# Binding the acidic face of a mitochondrial acyl carrier protein

The binder covers a mostly helical surface on the carrier domain of Neurospora crassa mitochondrial acyl carrier protein, where aspartates and glutamates flank a small hydrophobic patch. All structures and outcomes here are computed, and none is measured.

Target sequence: DEVFSRIAQVLSGFDKVNDPKNITETAHFANDLGLDSLDTVEVVMAIEEEFSIEIPDKDADQIHSVDKAVEYILSQP

Starting minibinder, 93 residues: SDEIRALRAEIERLRRLYLRKVAEAPDSEAELERIRREAKAALSPIRNKLLRIFGGTTSPDIIRAAEEAGKALDKALRSVLRAIRRRVRAIHQ

The target's Leu38, Val41 and Met45 form the patch, which meets Leu73, Leu77 and Leu81 on binder helix 3. That helix's arginines pair with the target's Glu48, Glu49, Asp57 and Asp61, while binder helix 2 reaches target Asp36, Asp39 and Glu42. Each round modifies the working design, the best so far, and is compared with it.

## Helix 3 and the acidic rim

In round 1, the binder with R78Y, L81M and R85Y is predicted to underperform the starting design by far. The tyrosines remove the charges that pair binder Arg78 with target Asp57 and Asp61, and binder Arg85 with target Glu48. Lost attraction is a plausible cause, but the variant cannot be placed reliably, so its contacts are unknown.

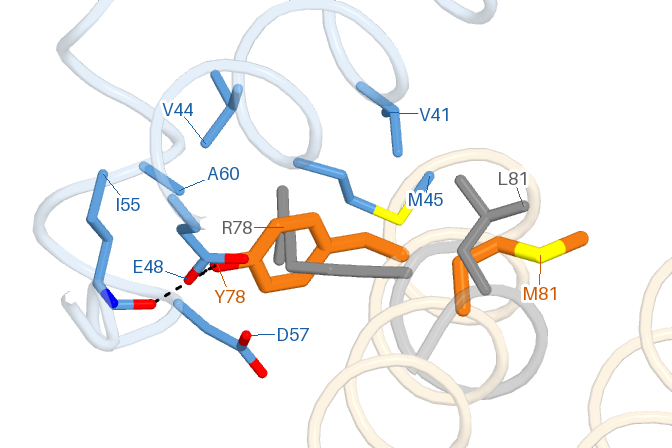
R78Y and L81M near target Val41, Met45 and Asp57, with old side chains gray, new ones orange and target residues blue. Throughout, dashed lines are the polar contacts of just the one model drawn; the discussion ignores those that don't recur across predictions.

Round 2 tests L43F, R78M and L81F, and the computed verdict is a large loss. The binder's Met78 and Phe81 both lie against target Val41 and Met45, while its Phe43 only grazes target Leu38. The added hydrophobic contact apparently cannot replace the salt bridges from position 78.

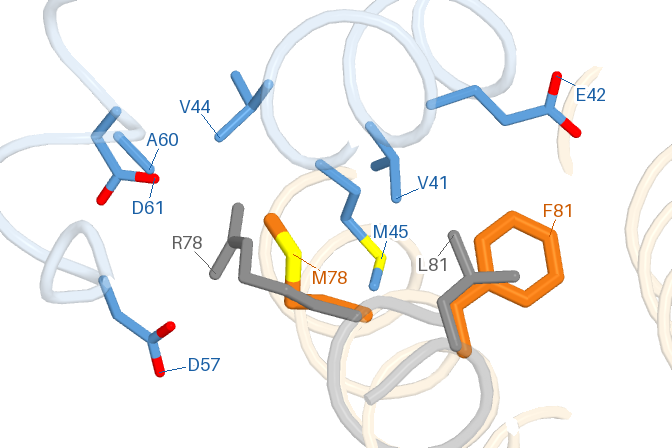
R78M and L81F with target Val41, Met45, Asp57 and Asp61.

The K75R variant of round 3 is predicted to bind better. Like the lysine, binder Arg75 rests against target Asp57, but it adds a salt bridge to Asp61, probably through its longer reach and broader charged group. Binder Lys71 also meets Asp61, and binder Asp74 no longer sits close to that like charge. K75R is carried forward.

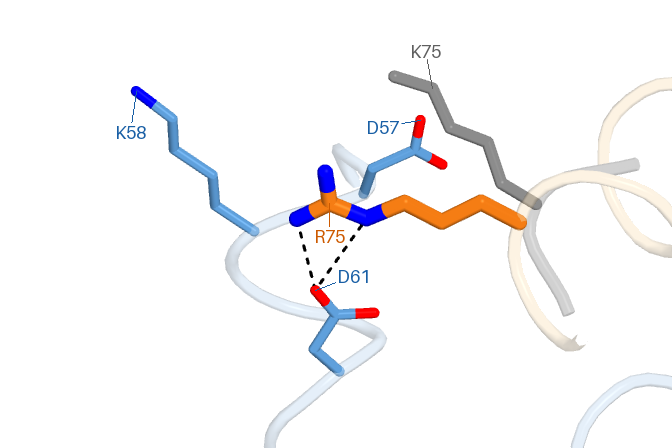
K75R with target Asp57, Lys58 and Asp61.

R85Q, in round 4, is worth a look because it impairs predicted binding. Binder Arg85 lies against target Met45 and pairs with Glu48 and Glu49, whereas the shorter, neutral glutamine merely brushes Met45. The binder's Arg82 and Arg89 lose salt bridges too. This single change suggests that position 85 needs a long, positive side chain.

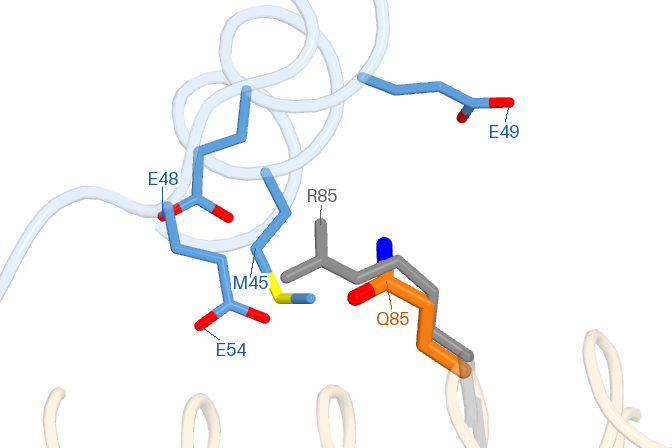
R85Q with target Met45, Glu48 and Glu49.

With R78E and R85N in round 5, modelled binding deteriorates sharply. No dependable placement emerges. Both arginines' charges are gone, and in the earlier arrangement the glutamate would face the target's Asp57 and Asp61, where repulsion is likely.

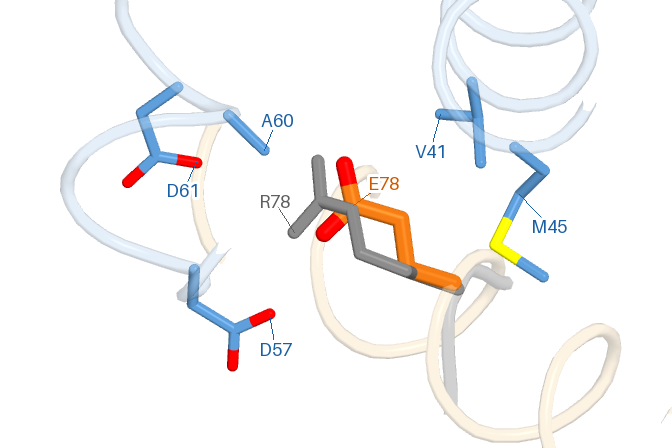
R78E, laid onto the earlier design's pose, with target Asp57, Ala60 and Asp61.

## The hydrophobic patch and its borders

In round 6, the binder with L43Y and L73F roughly matches the working design in predicted binding. Binder Phe73 covers target Leu38 as the leucine does, and binder Tyr43 stays at its fringe. Neither ring finds a new partner, and neither is kept.

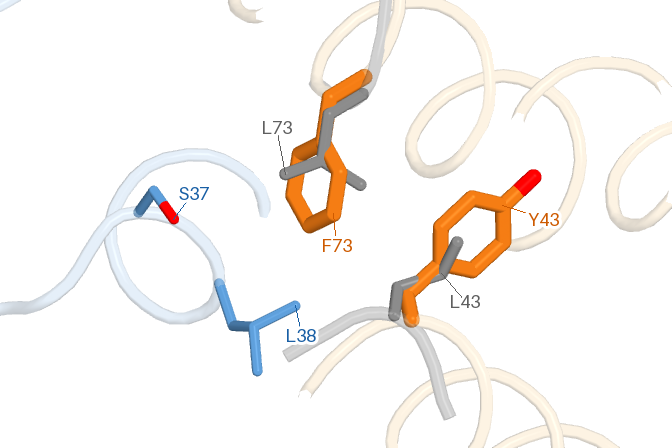
L73F and L43Y with target Ser37 and Leu38.

Round 7 tests S44G, R78S and R82N, and the computed verdict is a heavy loss. In the working design, Arg82 pairs with target Glu48 and Asp57 and hydrogen-bonds to the Ile55 backbone. Short, neutral residues probably cannot stand in for it and Arg78, and glycine may loosen helix 2, but there is no trustworthy complex to inspect.

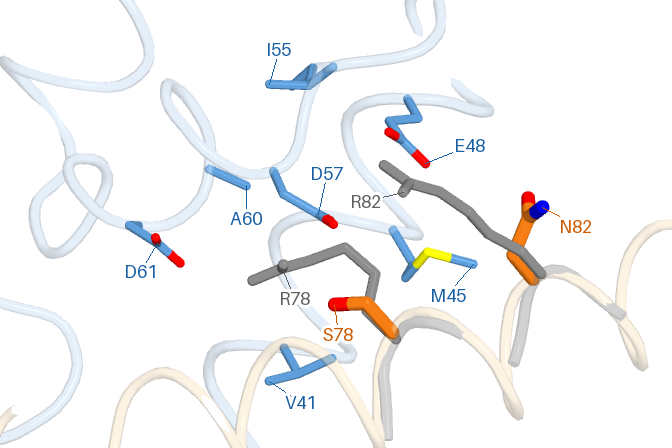
R82N and R78S, laid onto the earlier design's pose, with target Glu48, Ile55, Asp57 and Asp61.

The A42L, G55A and L77F variant of round 8 is expected to bind better. Binder Phe77 keeps the leucine's contacts with target Leu38 and Val41 and extends to Glu42, although binder Leu73 eases off Leu38. Fuller coverage by the ring is a reasonable explanation. Binder positions 42 and 55 make no lasting target contact, but could contribute through the fold. All three changes are carried forward.

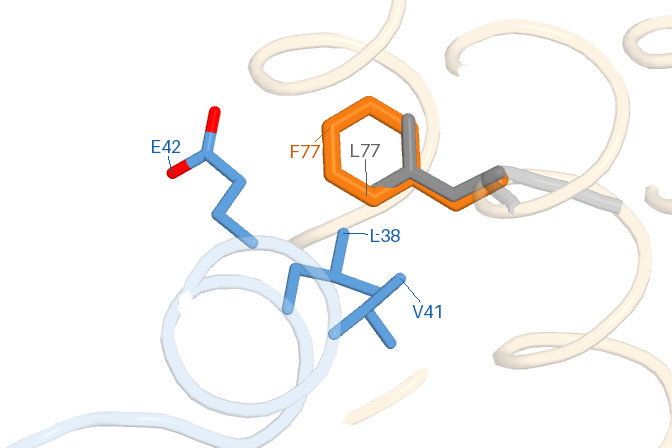
L77F with target Leu38, Val41 and Glu42.

D74P, R82M and R85W, in round 9, merit a look because they greatly impair predicted binding. The binder's Met82 and Trp85 still touch the target but lack the arginines' salt bridges to its Glu48 and Glu49. Proline removes binder Asp74's hydrogen bond to target Ser37 and may distort helix 3.

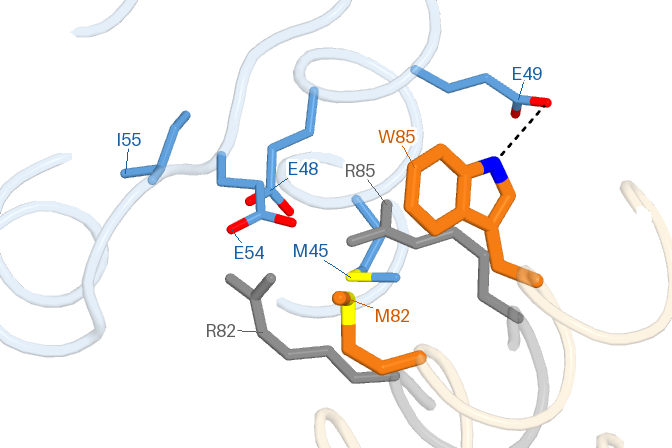
R82M and R85W with target Met45, Glu48, Glu49 and Ile55.

With R47I, F77I and R82K in round 10, computed binding deteriorates steeply. Binder Ile47 contacts target Ser37 and Leu38 without the arginine's hydrogen bond, and binder Ile77 falls short of target Glu42. Binder Lys82 preserves the bridge to target Glu48 but not the bond to the Ile55 backbone. Any of these differences could contribute.

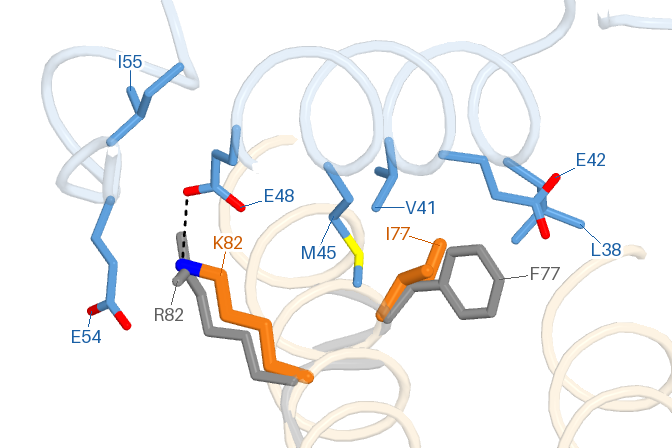
R82K and F77I with target Val41, Glu42, Glu48 and Ile55.

In round 11, the binder with D74L and R82V is predicted to match the working design, which stays in place. Binder Leu74 trades a hydrogen bond for packing against target Ser37. Binder Val82 retains only target Met45, while binder Arg78 takes up the bridge to Glu48. Arg82 thus appears replaceable, at least alongside Leu74.

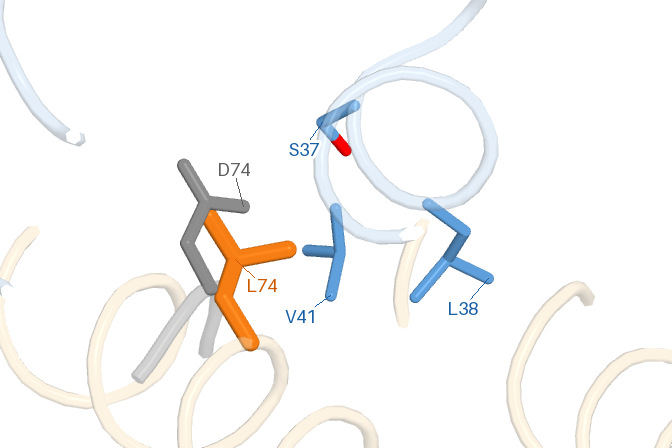
D74L with target Ser37, Leu38 and Val41.

## Helices 2 and 3 across the site

Round 12 tests E33D, and the computed verdict is neutral. Neither acid holds a persistent contact with the target, so shortening this helix 2 side chain seems to matter little. The binder keeps Glu33.

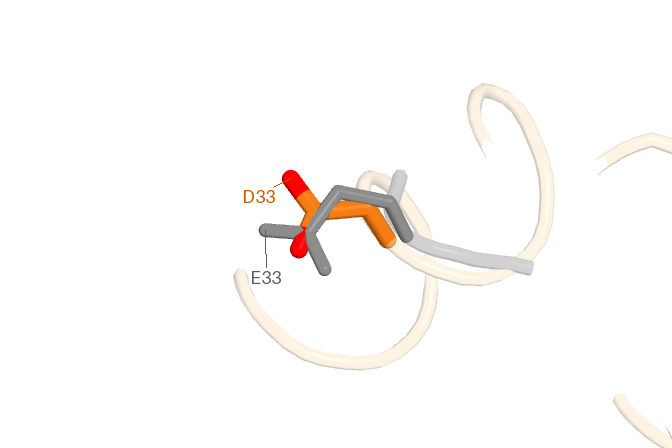
E33D, with no target residue near enough to draw.

The L43W, L81M and R85S variant of round 13 is predicted to bind far worse. Binder Trp43 now settles against target Leu38, but the binder's Met81 and Phe77 lose contact with target Glu42. Binder Ser85 offers target Glu49 a hydrogen bond in place of the arginine's salt bridges, and binder Arg89 loses its bridge as well. These losses seem to outweigh the new packing.

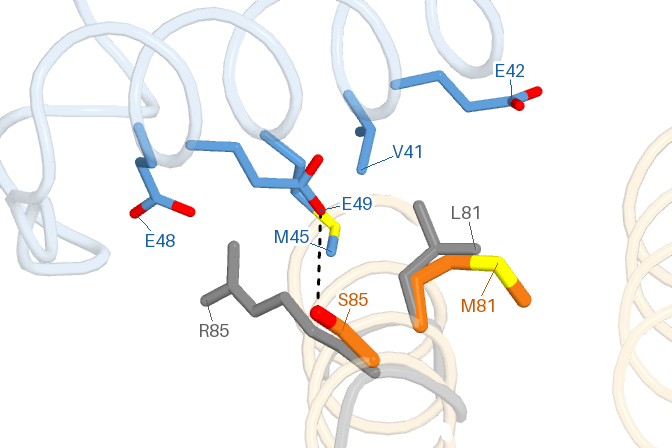
R85S and L81M with target Glu42, Met45, Glu48 and Glu49.

L43F, L73P and R85M, in round 14, deserve attention because they severely impair modelled binding. Binder Met85 touches target Met45 and Glu49 but cannot form salt bridges, suggesting that length alone is insufficient. The binder's Pro73 may also disrupt helix 3, and its Phe43 hardly reaches target Leu38.

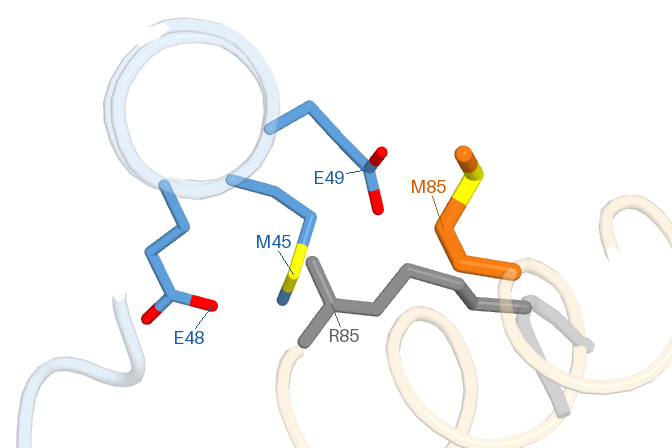
R85M with target Met45, Glu48 and Glu49.

With L42A and R47G in round 15, predicted binding improves. Binder position 42 returns to alanine, still without a stable target contact. Binder Gly47 gives up the arginine's hydrogen bond and packing with target Ser37, while binder Leu73 regains target Leu38. The contacts do not clearly explain the gain. Both changes are carried forward.

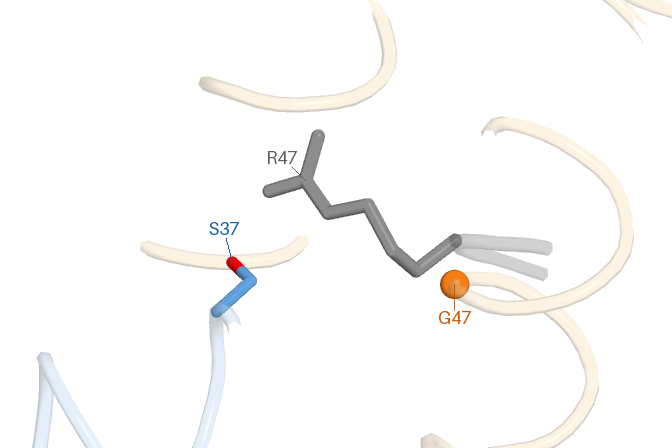
R47G with target Ser37.

In round 16, the binder with D74T about equals the working design in predicted binding, and Asp74 stays. Threonine rests against target Ser37 and Val41 without the aspartate's hydrogen bond, so that bond appears dispensable.

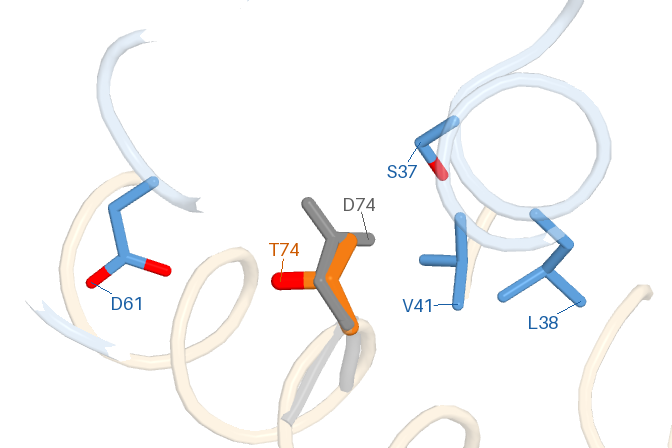
D74T with target Ser37, Leu38, Val41 and Asp61.

Round 17 tests R82I and R85E, and the computed verdict is a loss. Both new residues only skim target Met45, and neither pairs with Glu48. Binder Arg78 picks up Glu48 but releases target Asp61. The glutamate also brings negative charge toward the target's acids, which probably adds to the cost.

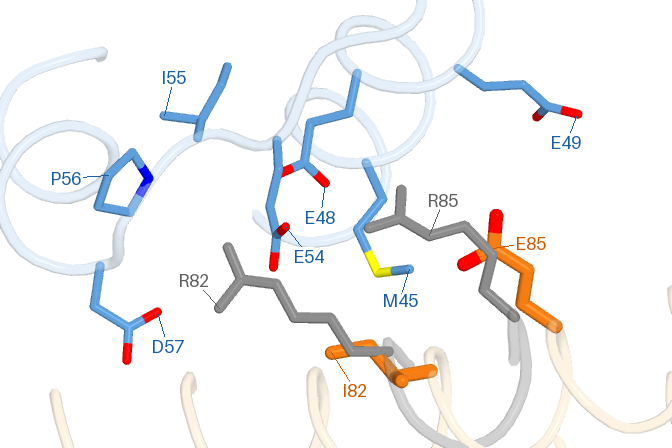
R82I and R85E with target Met45, Glu48, Glu49 and Asp57.

## The whole interface

The best design comes from round 15 and ranks far above the start in predicted binding. It differs from the start by R47G, G55A, K75R and L77F.

Final sequence: SDEIRALRAEIERLRRLYLRKVAEAPDSEAELERIRREAKAALSPIGNKLLRIFAGTTSPDIIRAAEEAGKALDRAFRSVLRAIRRRVRAIHQ

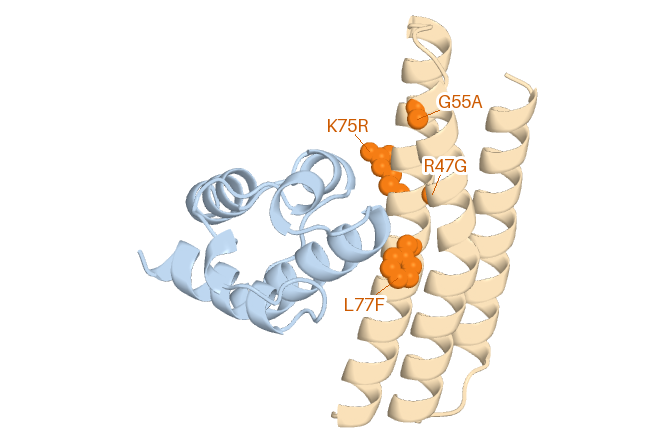
The final complex, with the target pale blue, the binder pale orange and side chains that differ from the start as orange spheres.

The predictions favor a helix that covers the hydrophobic patch and lines the surrounding acids with arginines. The binder's Leu73, Phe77 and Leu81 supply nonpolar cover for target Leu38, Val41 and Met45. Its Arg75 and Arg78 engage target Asp57 and Asp61, and its Arg82, Arg85 and Arg89 engage target Glu48 and Glu49. Binder Arg36 and Lys40, never varied, pair with target Glu42.

Single changes support arginine at binder positions 75 and 85. Every variant lacking Arg78 fares far worse, though each carries other changes too. Arg82 is replaceable in one setting, position 74 accepts threonine, and position 47 needs no target contact. The predictions argue against neutral or acidic replacements for Arg78 and Arg85, against trading their salt bridges for hydrophobic bulk and, more tentatively, against proline within helix 3.